# Editing a nanobody against a putative gamma-glutamylcyclotransferase

The target is a putative gamma-glutamylcyclotransferase from Prolixibacteraceae.

Target sequence: MADPWLFSYGTLSEPEYIQRLLKRLPAYKPGSLEGYGLYQHPGNGYLFVKPQLGSRVEGQLFRVSWRELELIDCWEDVPLYQRELLRIQTGPGQWVEAFVYTQKASNGVPATSENLKRRQEILNDLDSFLESMRRGGFFK

Starting nanobody, numbered sequentially along the chain: QLQLVESGGGLVQAGGSMRLSCAASRNKFFKEMGWHRQAPGKQRELVAKIEFERTDYADSVKGRFTISRDNTKNTVYLQMNSLKVEDTAVYYCAARGYKYPESYWGQGTQVTVSS

The two are predicted to dock like this:
Amino acid sequence: MADPWLFSYGTLSEPEYIQRLLKRLPAYKPGSLEGYGLYQHPGNGYLFVKPQLGSRVEGQLFRVSWRELELIDCWEDVPLYQRELLRIQTGPGQWVEAFVYTQKASNGVPATSENLKRRQEILNDLDSFLESMRRGGFFK
Amino acid sequence: QLQLVESGGGLVQAGGSMRLSCAASRNKFFKEMGWHRQAPGKQRELVAKIEFERTDYADSVKGRFTISRDNTKNTVYLQMNSLKVEDTAVYYCAARGYKYPESYWGQGTQVTVSS
């Protein structure tokens, strides 16, 4: 019944992009994921996380619906990416549980400086994804 | 887990036609689907690819091959007309999602064009 939290650390952590995907801007606030490292796929510049002791990933928490999470699953290439319920730190001694997309098996490079995909390329990918979902019947 | 399964290959006379099909084993929406081929002793090469209505073809097959896609079935087709002996190869289906940079590949189907 209660809407879940999504923790996003890459493309969807930017309000403009998640708003493009969901056709609304969910309520959002910053958070951090302890014990994970941030990595980058060299071929397309998209980010992922996997366990890494001593590391921390900064990102955004978004209050999304369960239906929206189904759509995000498709964008995130589930089950290739795993959707896990993890604790996200929101302040000193404060945590919320949130869904996080992880990829433990990928061999990307550490994202010490993000090789930025251009804004228009990201918007084109989102638009083409949404059209594919429409043609495939996701929206009925 | 996810599998791409090709069908439609076989033996055909030069000048003939053949249609390849490729379907995903699970309902998944891909950004791009396409066909590659590998002739004996050669590197794998792109034959055709499709993203929505946009298509791209290798120069060697333009005007003879047509790629098409049915998103409701996650199926891609390659209509091959005016086949030449040089088109003999194993044809591989490929698909790519939006975030994962690597393609999913089928196991391939043999196309043999005899003169």
């Amino acid at each position: 019944m209660a809407d879940p939290w999504l923790f996003s650390y890459g493309t969807l952590s930017e309000p403009e992009y998640i708003q493009r995907l969901l056709k609304r801007l969910p309520a959002y606030k910053p958070g951090s994921l302890e014990g994970y490292g941030l990595y980058q796929h060299p071929g397309n510049g998209y980010l992922f996380v996997k366990p890494q002791l001593g590391s921390r990933v900064e990102g955004q928490l978004f209050r999304v619906s369960w239906r929206e999470l189904e759509l995000i699953d498709c964008w995130e290439d589930v089950p290739l990416y795993q959707r896990e319920l993890l604790r996200i730190q929101t302040g000193p001694g404060q945590w919320v549980e949130a869904f996080v997309y992880t990829q433990k098996a990928s061999n990307g490079v550490p994202a010490t400086s993000e090789n930025l995909k251009r804004r228009q390329e990201i918007l084109n990918d989102l638009d083409s994804f949404l059209e594919s979902m429409r043609r495939g019947g996701f929206f009925k | 887990q996810l599998q791409l399964v090709e069908s439609g290959g076989g033996l055909v006379q030069a000048g003939g036609s053949m249609r390849l099909s490729c379907a995903a084993s699970r309902n998944k929406f891909f950004k791009e689907m396409g066909w590659h081929r590998q002739a004996p002793g050669k590197q794998r090469e792109l034959v055709a690819k499709i993203e929505f209505e946009r298509t791209d073809y290798a120069d060697s097959v333009k005007g003879r091959f047509t790629i098409s896609r049915d998103n409701t079935k996650n199926t891609v087709y390659l209509q091959m007309n005016s086949l030449k002996v040089e088109d003999t190869a194993v044809y591989y289906c490929a698909a790519r999602g939006y975030k994962y940079p690597e393609s999913y590949w089928g196991q391939g189907t043999q196309v043999t064009v005899s003169s």

Every structure and every effect on binding described here is computed, and none has been measured in an experiment.

## F52G, Y98A and P101M

Each variant is compared with the parent sequence, meaning the best design so far. In the starting binder, Phe52 of CDR2 lies against the target's helical residues Ser128, Glu131, Ser132 and Arg135. In CDR3, Tyr98 contacts target Trp75, Ser128 and Phe129 and hydrogen-bonds to the Ser128 backbone, while Pro101 rests on target His41 and Asn44.

The F52G/Y98A/P101M variant is predicted to bind less strongly than the parent sequence. It cannot be placed reliably on the target, so its contacts are unknown. Losing two aromatic rings plausibly removes buried surface, but no single edit can be blamed.

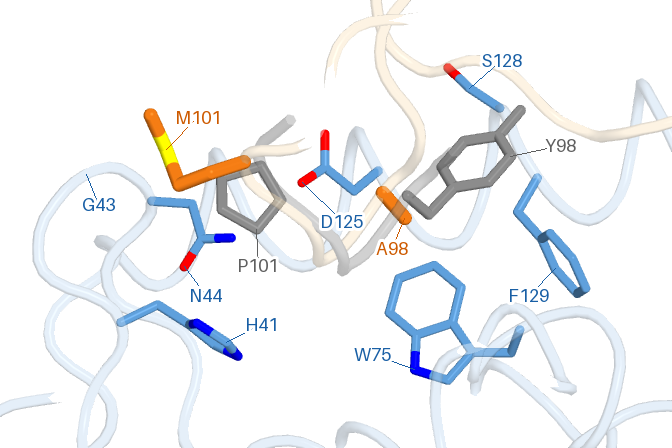
Y98A and P101M near target His41, Asn44, Trp75 and Phe129, with old side chains in gray, new ones in orange and target residues in blue. In every panel, a dashed line is a polar contact in that particular model; some don't hold up in repeat predictions, and the text doesn't count them.

## Y98P, P101G and S103V

These CDR3 edits replace Tyr98, which meets target Trp75, Ser128 and Phe129; Pro101, which meets target His41 and Asn44; and Ser103, which has no lasting contact.

In predicted binding, the advantage goes to the parent sequence. No dependable bound structure emerges. Proline restricts a backbone and glycine loosens it, so the loop may change shape as well as losing a ring.

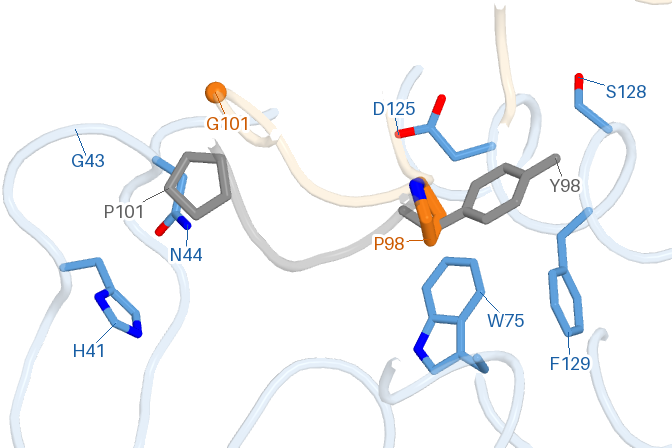
Y98P and P101G beside target His41, Asn44, Trp75 and Phe129.

## K28F

Binder Lys28, in CDR1, forms a salt bridge with target Asp77. With phenylalanine in its place, predicted affinity is similar to that of the parent sequence, and the edit is not kept.

Phe28 lies along the target loop of Asp77, Val78, Pro79 and Leu80. Binder Thr72 and Tyr104 gain contacts with target Gly136 and Leu80, respectively, while binder Tyr98 loses its packing and hydrogen bond with target Ser128. The new packing may roughly repay the lost interactions.

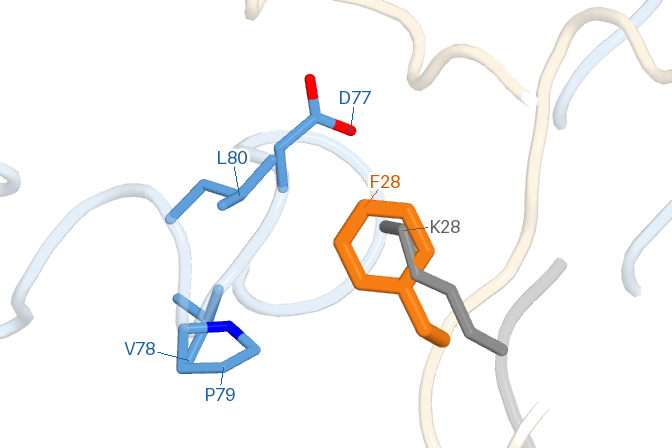
K28F with target Asp77, Val78, Pro79 and Leu80.

## E53D, G97L and S103V

Binder Glu53, in CDR2, forms a salt bridge with target Arg135. In CDR3, Gly97 only grazes target Asp77, and Ser103 has no regular partner.

The computed effect of the three edits on binding is a reduction, and the variant's position is uncertain. Aspartate keeps the charge but may be too short for the salt bridge, and leucine may crowd the target loop.

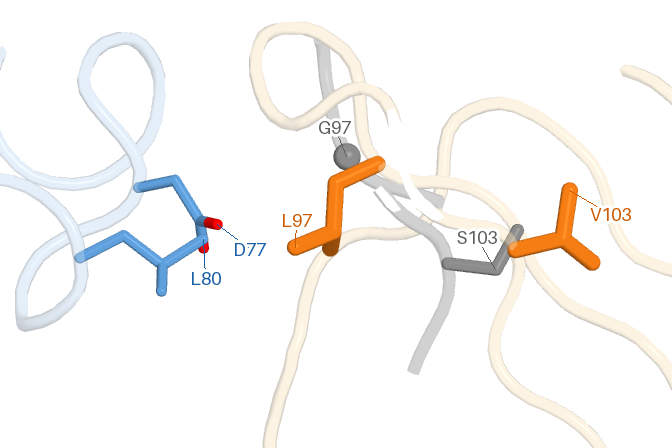
G97L and S103V, shown with target Asp77 and Leu80.

## K28H, E53D and Y98G

Binder Lys28 and Glu53 pair with target Asp77 and Arg135, respectively, and binder Tyr98 sits against target Trp75, Ser128 and Phe129.

The three edits together give impaired binding in the prediction, with no trustworthy arrangement of the complex. Mostly neutral histidine and shorter aspartate could weaken both salt bridges, while glycine removes the aromatic packing.

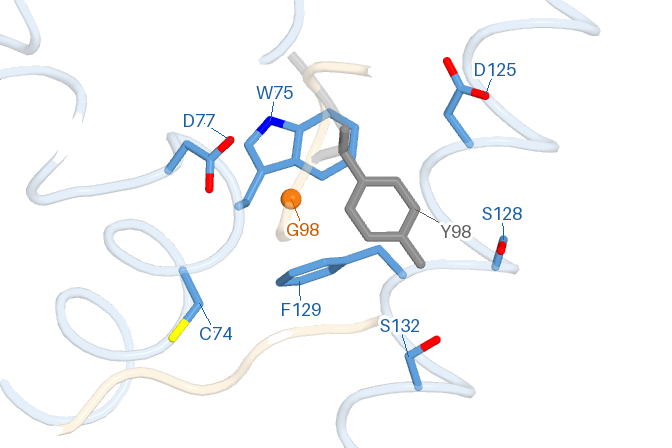
Y98G among target Trp75, Asp125, Ser128 and Phe129.

## E51I

Binder Glu51, in CDR2, makes only glancing contact with target Ser128. Of the parent sequence and the E51I variant, the better predicted binder is the parent sequence.

The variant has no well-defined placement, and so faint a contact does not explain the loss. The glutamate may help organize the binder's own loops.

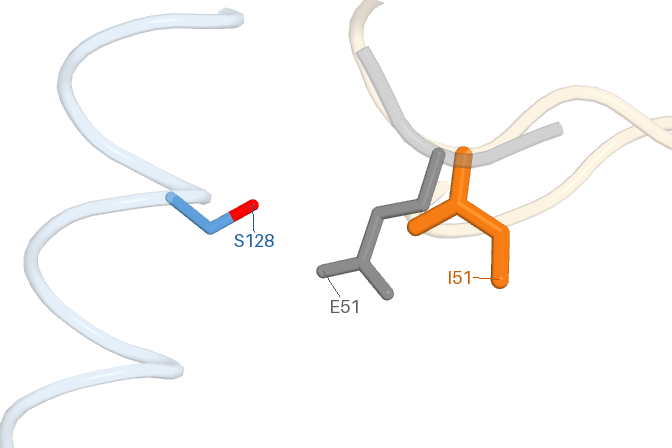
E51I beside target Ser128.

## K99E, Y100P and P101N

In CDR3, Lys99 forms a salt bridge with target Glu76, lies against Tyr46 and Trp75, and makes backbone hydrogen bonds to Asn44 and Asp77. Binder Tyr100 contacts target His41 and Leu80 and also bonds to Asp77 through its backbone. Binder Pro101 touches target His41 and Asn44.

This variant is expected to bind less strongly than the parent sequence, and its contacts cannot be assigned. Glutamate would face a like charge on target Glu76, and proline has no backbone NH to donate. Either could disturb this closely engaged stretch.

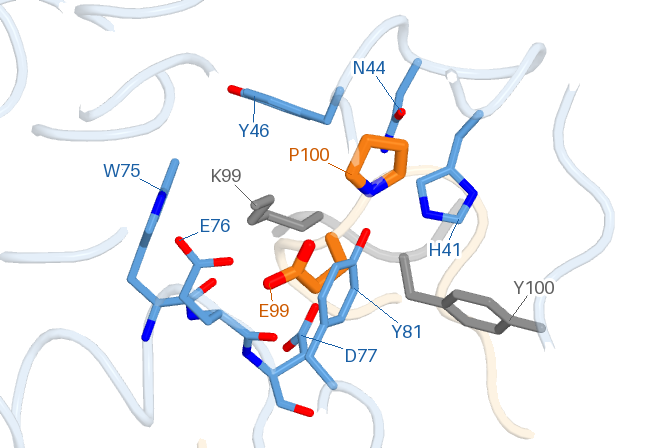
K99E and Y100P laid onto the parent's pose, near target Asn44, Tyr46, Glu76 and Asp77.

## F52G, Y98P and S103F

Binder Phe52 covers the target helix between Ser128 and Arg135, binder Tyr98 touches target Trp75, Ser128 and Phe129, and binder Ser103 has no stable contact. Set against the parent sequence, the variant ties in predicted binding and is not carried forward.

The nanobody shifts on the target. Gly52 and Phe103 make no lasting contact, Pro98 retains only target Trp75, and binder Glu53 loses its salt bridge. Binder Phe29 moves from target Met133 and Gly136 to Ser128 and Phe129, and binder Lys31 adds packing against target Asp125. This repositioning may offset the losses, so the tie does not show that the original rings are idle.

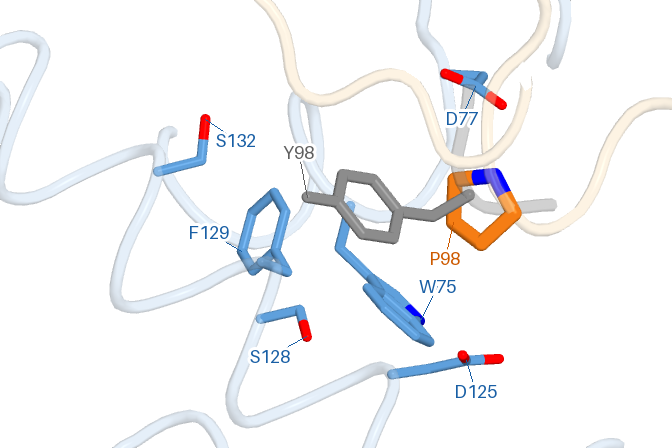
Y98P with target Trp75, Asp77, Ser128 and Phe129.

## E53Q and Y100K

Binder Glu53 pairs with target Arg135, and binder Tyr100 rests against target His41 and Leu80. With both replaced, expected affinity is lower than for the parent sequence.

The bound geometry is unresolved. Glutamine cannot form a salt bridge, and lysine is a poor substitute for a broad ring against leucine, so both edits may contribute.

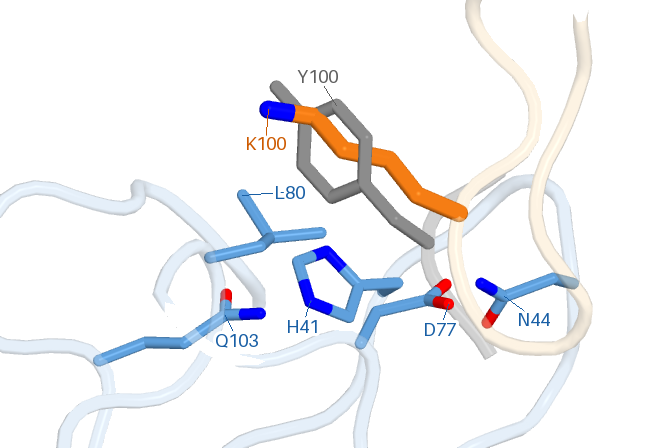
Y100K near target His41, Asp77, Leu80 and Gln103.

## E53W

Here tryptophan replaces binder Glu53, the partner of target Arg135. Judged against the parent sequence, the predicted effect is a reduction in binding.

No reliable complex is obtained. Tryptophan can stack on arginine, but this site seems to prefer a negative charge with glutamate's reach, which also fits the variants containing aspartate or glutamine.

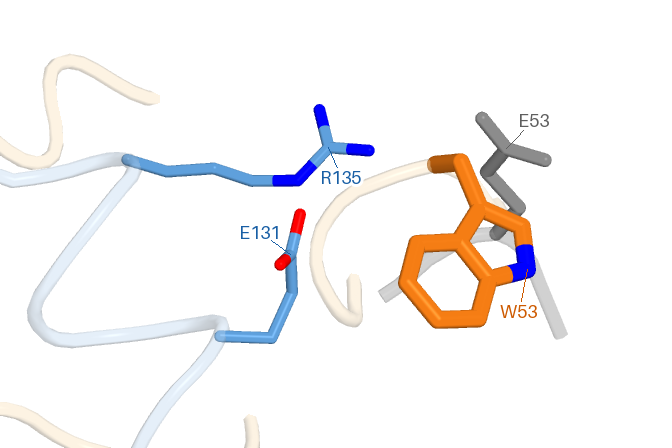
E53W beside target Glu131 and Arg135.

## E53D and P101R

This variant shortens binder Glu53, opposite target Arg135, and puts arginine in place of binder Pro101, opposite target His41 and Asn44.

The prediction points to impaired binding and leaves the new contacts undetermined. A stretched salt bridge, or a long charged side chain where compact proline fitted, could be responsible.

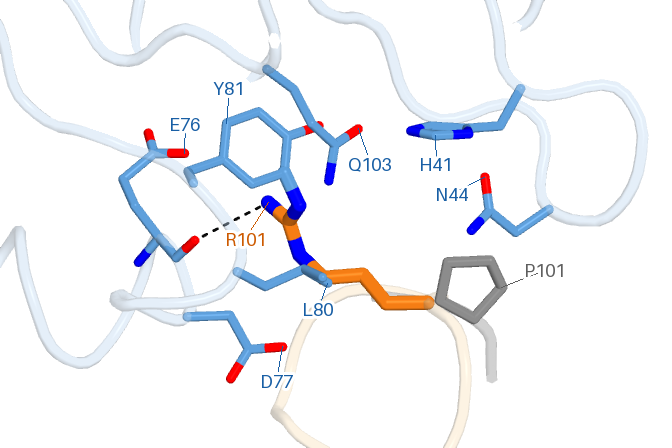
P101R with target His41, Asn44, Glu76 and Asp77.

## P101G

Only binder Pro101 changes, giving up the ring that touches target His41 and Asn44. Between this variant and the parent sequence, the parent is expected to bind better.

Although the variant's placement is unclear, the single edit shows that proline matters to the prediction. It likely supplies packing, stiffens CDR3, or both.

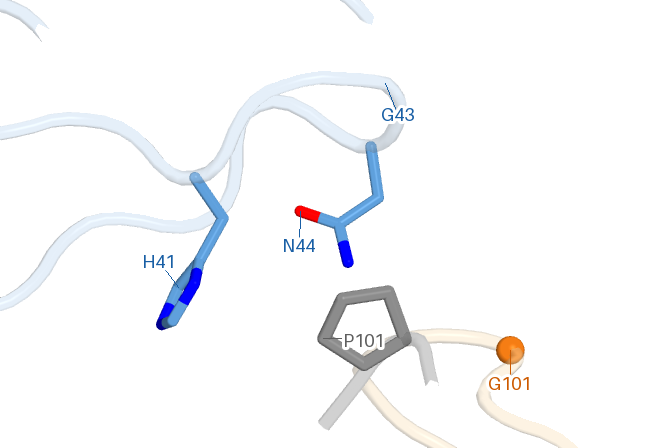
P101G next to target His41, Gly43 and Asn44.

## K28F, F29M and G97A

In CDR1, Lys28 pairs with target Asp77 and Phe29 rests on target Met133 and Gly136. In CDR3, Gly97 just brushes target Asp77.

The K28F/F29M/G97A variant is predicted to bind far more strongly, and it becomes the parent sequence.

Phe28 covers target Asp77 through Leu80, Met29 fits against target Phe129, Ser132 and Met133, and Ala97 meets target Asp77. Binder Leu2, Thr72 and Tyr98 gain contacts with target Leu80, Gly136 and Asp125, respectively. Binder Tyr98 loses its packing and backbone bond to target Ser128, and binder Tyr100 leaves target His41. Since K28F alone is predicted to be neutral, the gain seems to need at least one of the other edits. Flexible methionine may follow the helix better than a rigid ring, and alanine may steady CDR3.

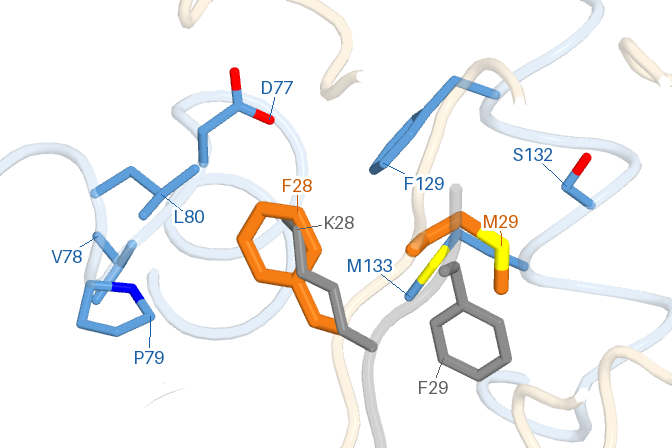
K28F and F29M with target Asp77 through Leu80, Phe129, Ser132 and Met133.

## R26Y and Y104V

Binder Arg26, in CDR1, leans on target Pro79, and binder Tyr104, in CDR3, on target Leu80. In modelled binding, the advantage goes to the variant, and both edits enter the parent sequence.

Tyr26 still contacts target Pro79, whereas Val104 has no persistent partner. These contacts do not explain the gain or reveal which edit supplies it.

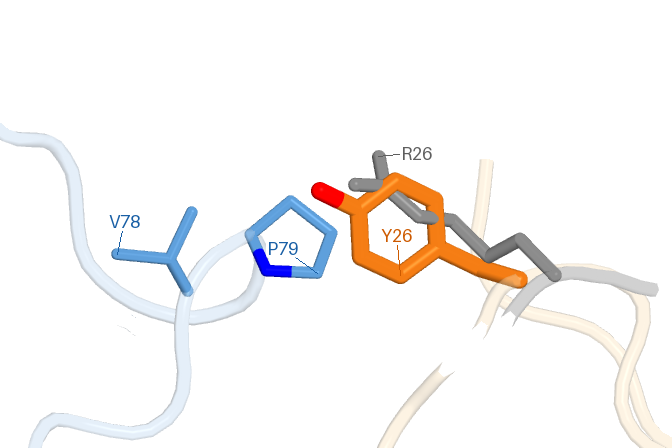
R26Y beside target Val78 and Pro79.

## A97G

In the current parent sequence, binder Ala97 lightly touches target Asp77 and Leu80. On returning it to glycine, predicted affinity is far lower, so alanine stays.

Gly97 only skims target Asp77. Binder Met29 loses target Phe129, although binder Tyr98 gains a backbone hydrogen bond to target Asp77. So large an effect from one methyl group suggests that alanine restrains the loop or supports neighboring packing. The earlier loss with leucine, though mixed with other edits, is consistent with limited room here.

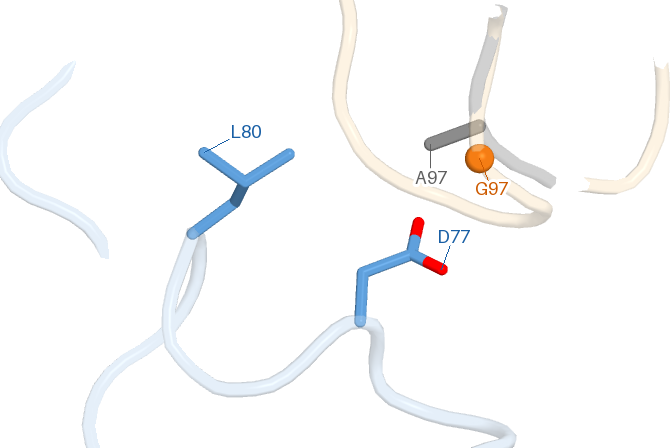
A97G near target Asp77 and Leu80.

## Y26G

This edit removes the side chain of binder Tyr26, which rests on target Pro79. The model predicts impaired binding, and the parent sequence is unchanged.

Gly26 has no regular contact with the target. Binder framework residue Asn71 gains a hydrogen bond to the backbone of target Ser132 and packs against Arg135, but this apparently fails to make up for uncovering target Pro79.

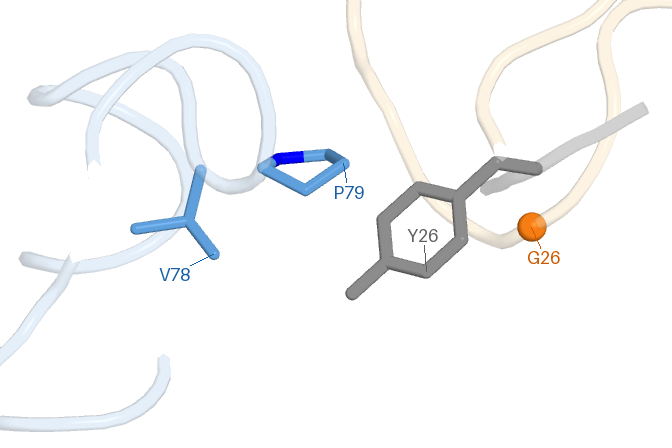
Y26G with target Val78 and Pro79.

## Y26R

Binder Tyr26, against target Pro79, returns to the starting arginine. Of the two designs, the better predicted binder is the variant, which becomes the parent sequence.

Arg26 keeps the contact with target Pro79, plausibly through the hydrocarbon part of its side chain, and binder Asn71 gains a hydrogen bond to the backbone of target Ser132. That bond also appears with glycine, so it cannot be the whole explanation. A positive charge may suit this acidic target loop, although no salt bridge from Arg26 is seen. The result also implies that Y104V supplies the gain in the R26Y/Y104V pair, which illustrates the value of retesting edits that arrive together.

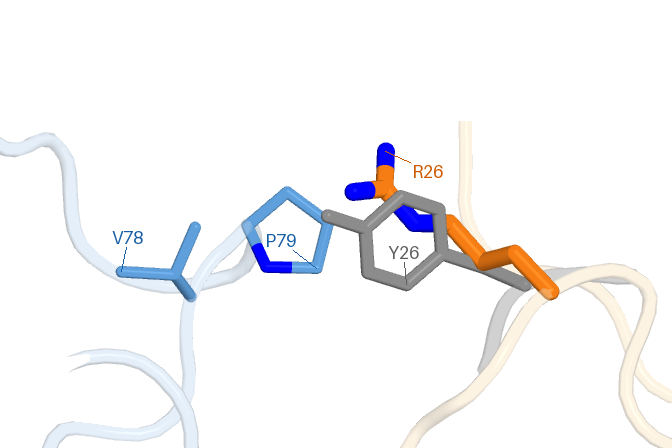
Y26R alongside target Val78 and Pro79.

## K28F, F29M, G97A and Y104V together

The best design overall carries these four edits. Its interface is modelled with confidence, and it is predicted to bind far better than the starting nanobody.

Final sequence: QLQLVESGGGLVQAGGSMRLSCAASRNFMFKEMGWHRQAPGKQRELVAKIEFERTDYADSVKGRFTISRDNTKNTVYLQMNSLKVEDTAVYYCAARAYKYPESVWGQGTQVTVSS

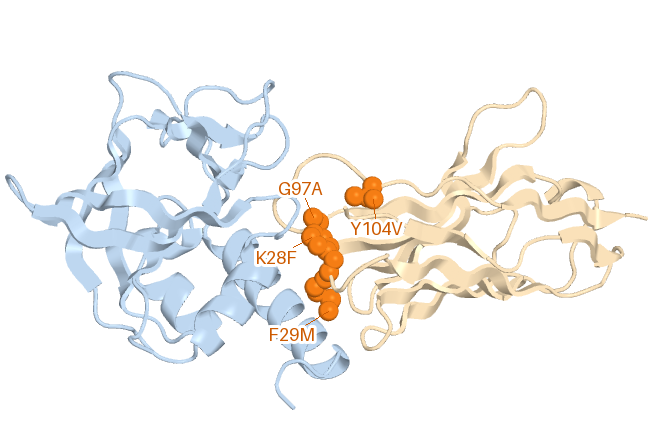
The final complex, with the target in pale blue, the binder in pale orange and side chains that differ from the start as orange spheres.

## What the predictions favor for this target

The predictions favor a binder that spans the target's Asp77 to Tyr81 loop and its Asp125 to Gly136 helix. CDR3 carries the center, with aromatic Tyr98 against target Trp75 and Phe129, positive Lys99 paired with target Glu76, Tyr100 against target Leu80, Tyr81 and Gln103, and rigid Pro101 on target His41. The backbones of binder Lys99 and Tyr100 bond to target Asp77, and alanine is strongly preferred to glycine at binder position 97.

In CDR1, the favored combination places long Arg26 on target Pro79, aromatic Phe28 along the same loop, flexible nonpolar Met29 on the helix, and positive Lys31 opposite target Asp125. In CDR2, Phe52 and negative Glu53 meet target Arg135. Valine appears preferable to tyrosine at binder position 104, for reasons the contacts leave open.

The predictions disfavor glycine at binder positions 26, 97 and 101, isoleucine at 51 and tryptophan at 53. With less certainty, because the edits come in groups, they also argue against shortening or neutralizing Glu53, stripping the ring from Tyr98 or Tyr100, reversing the charge of Lys99, or placing a bulky side chain at position 97.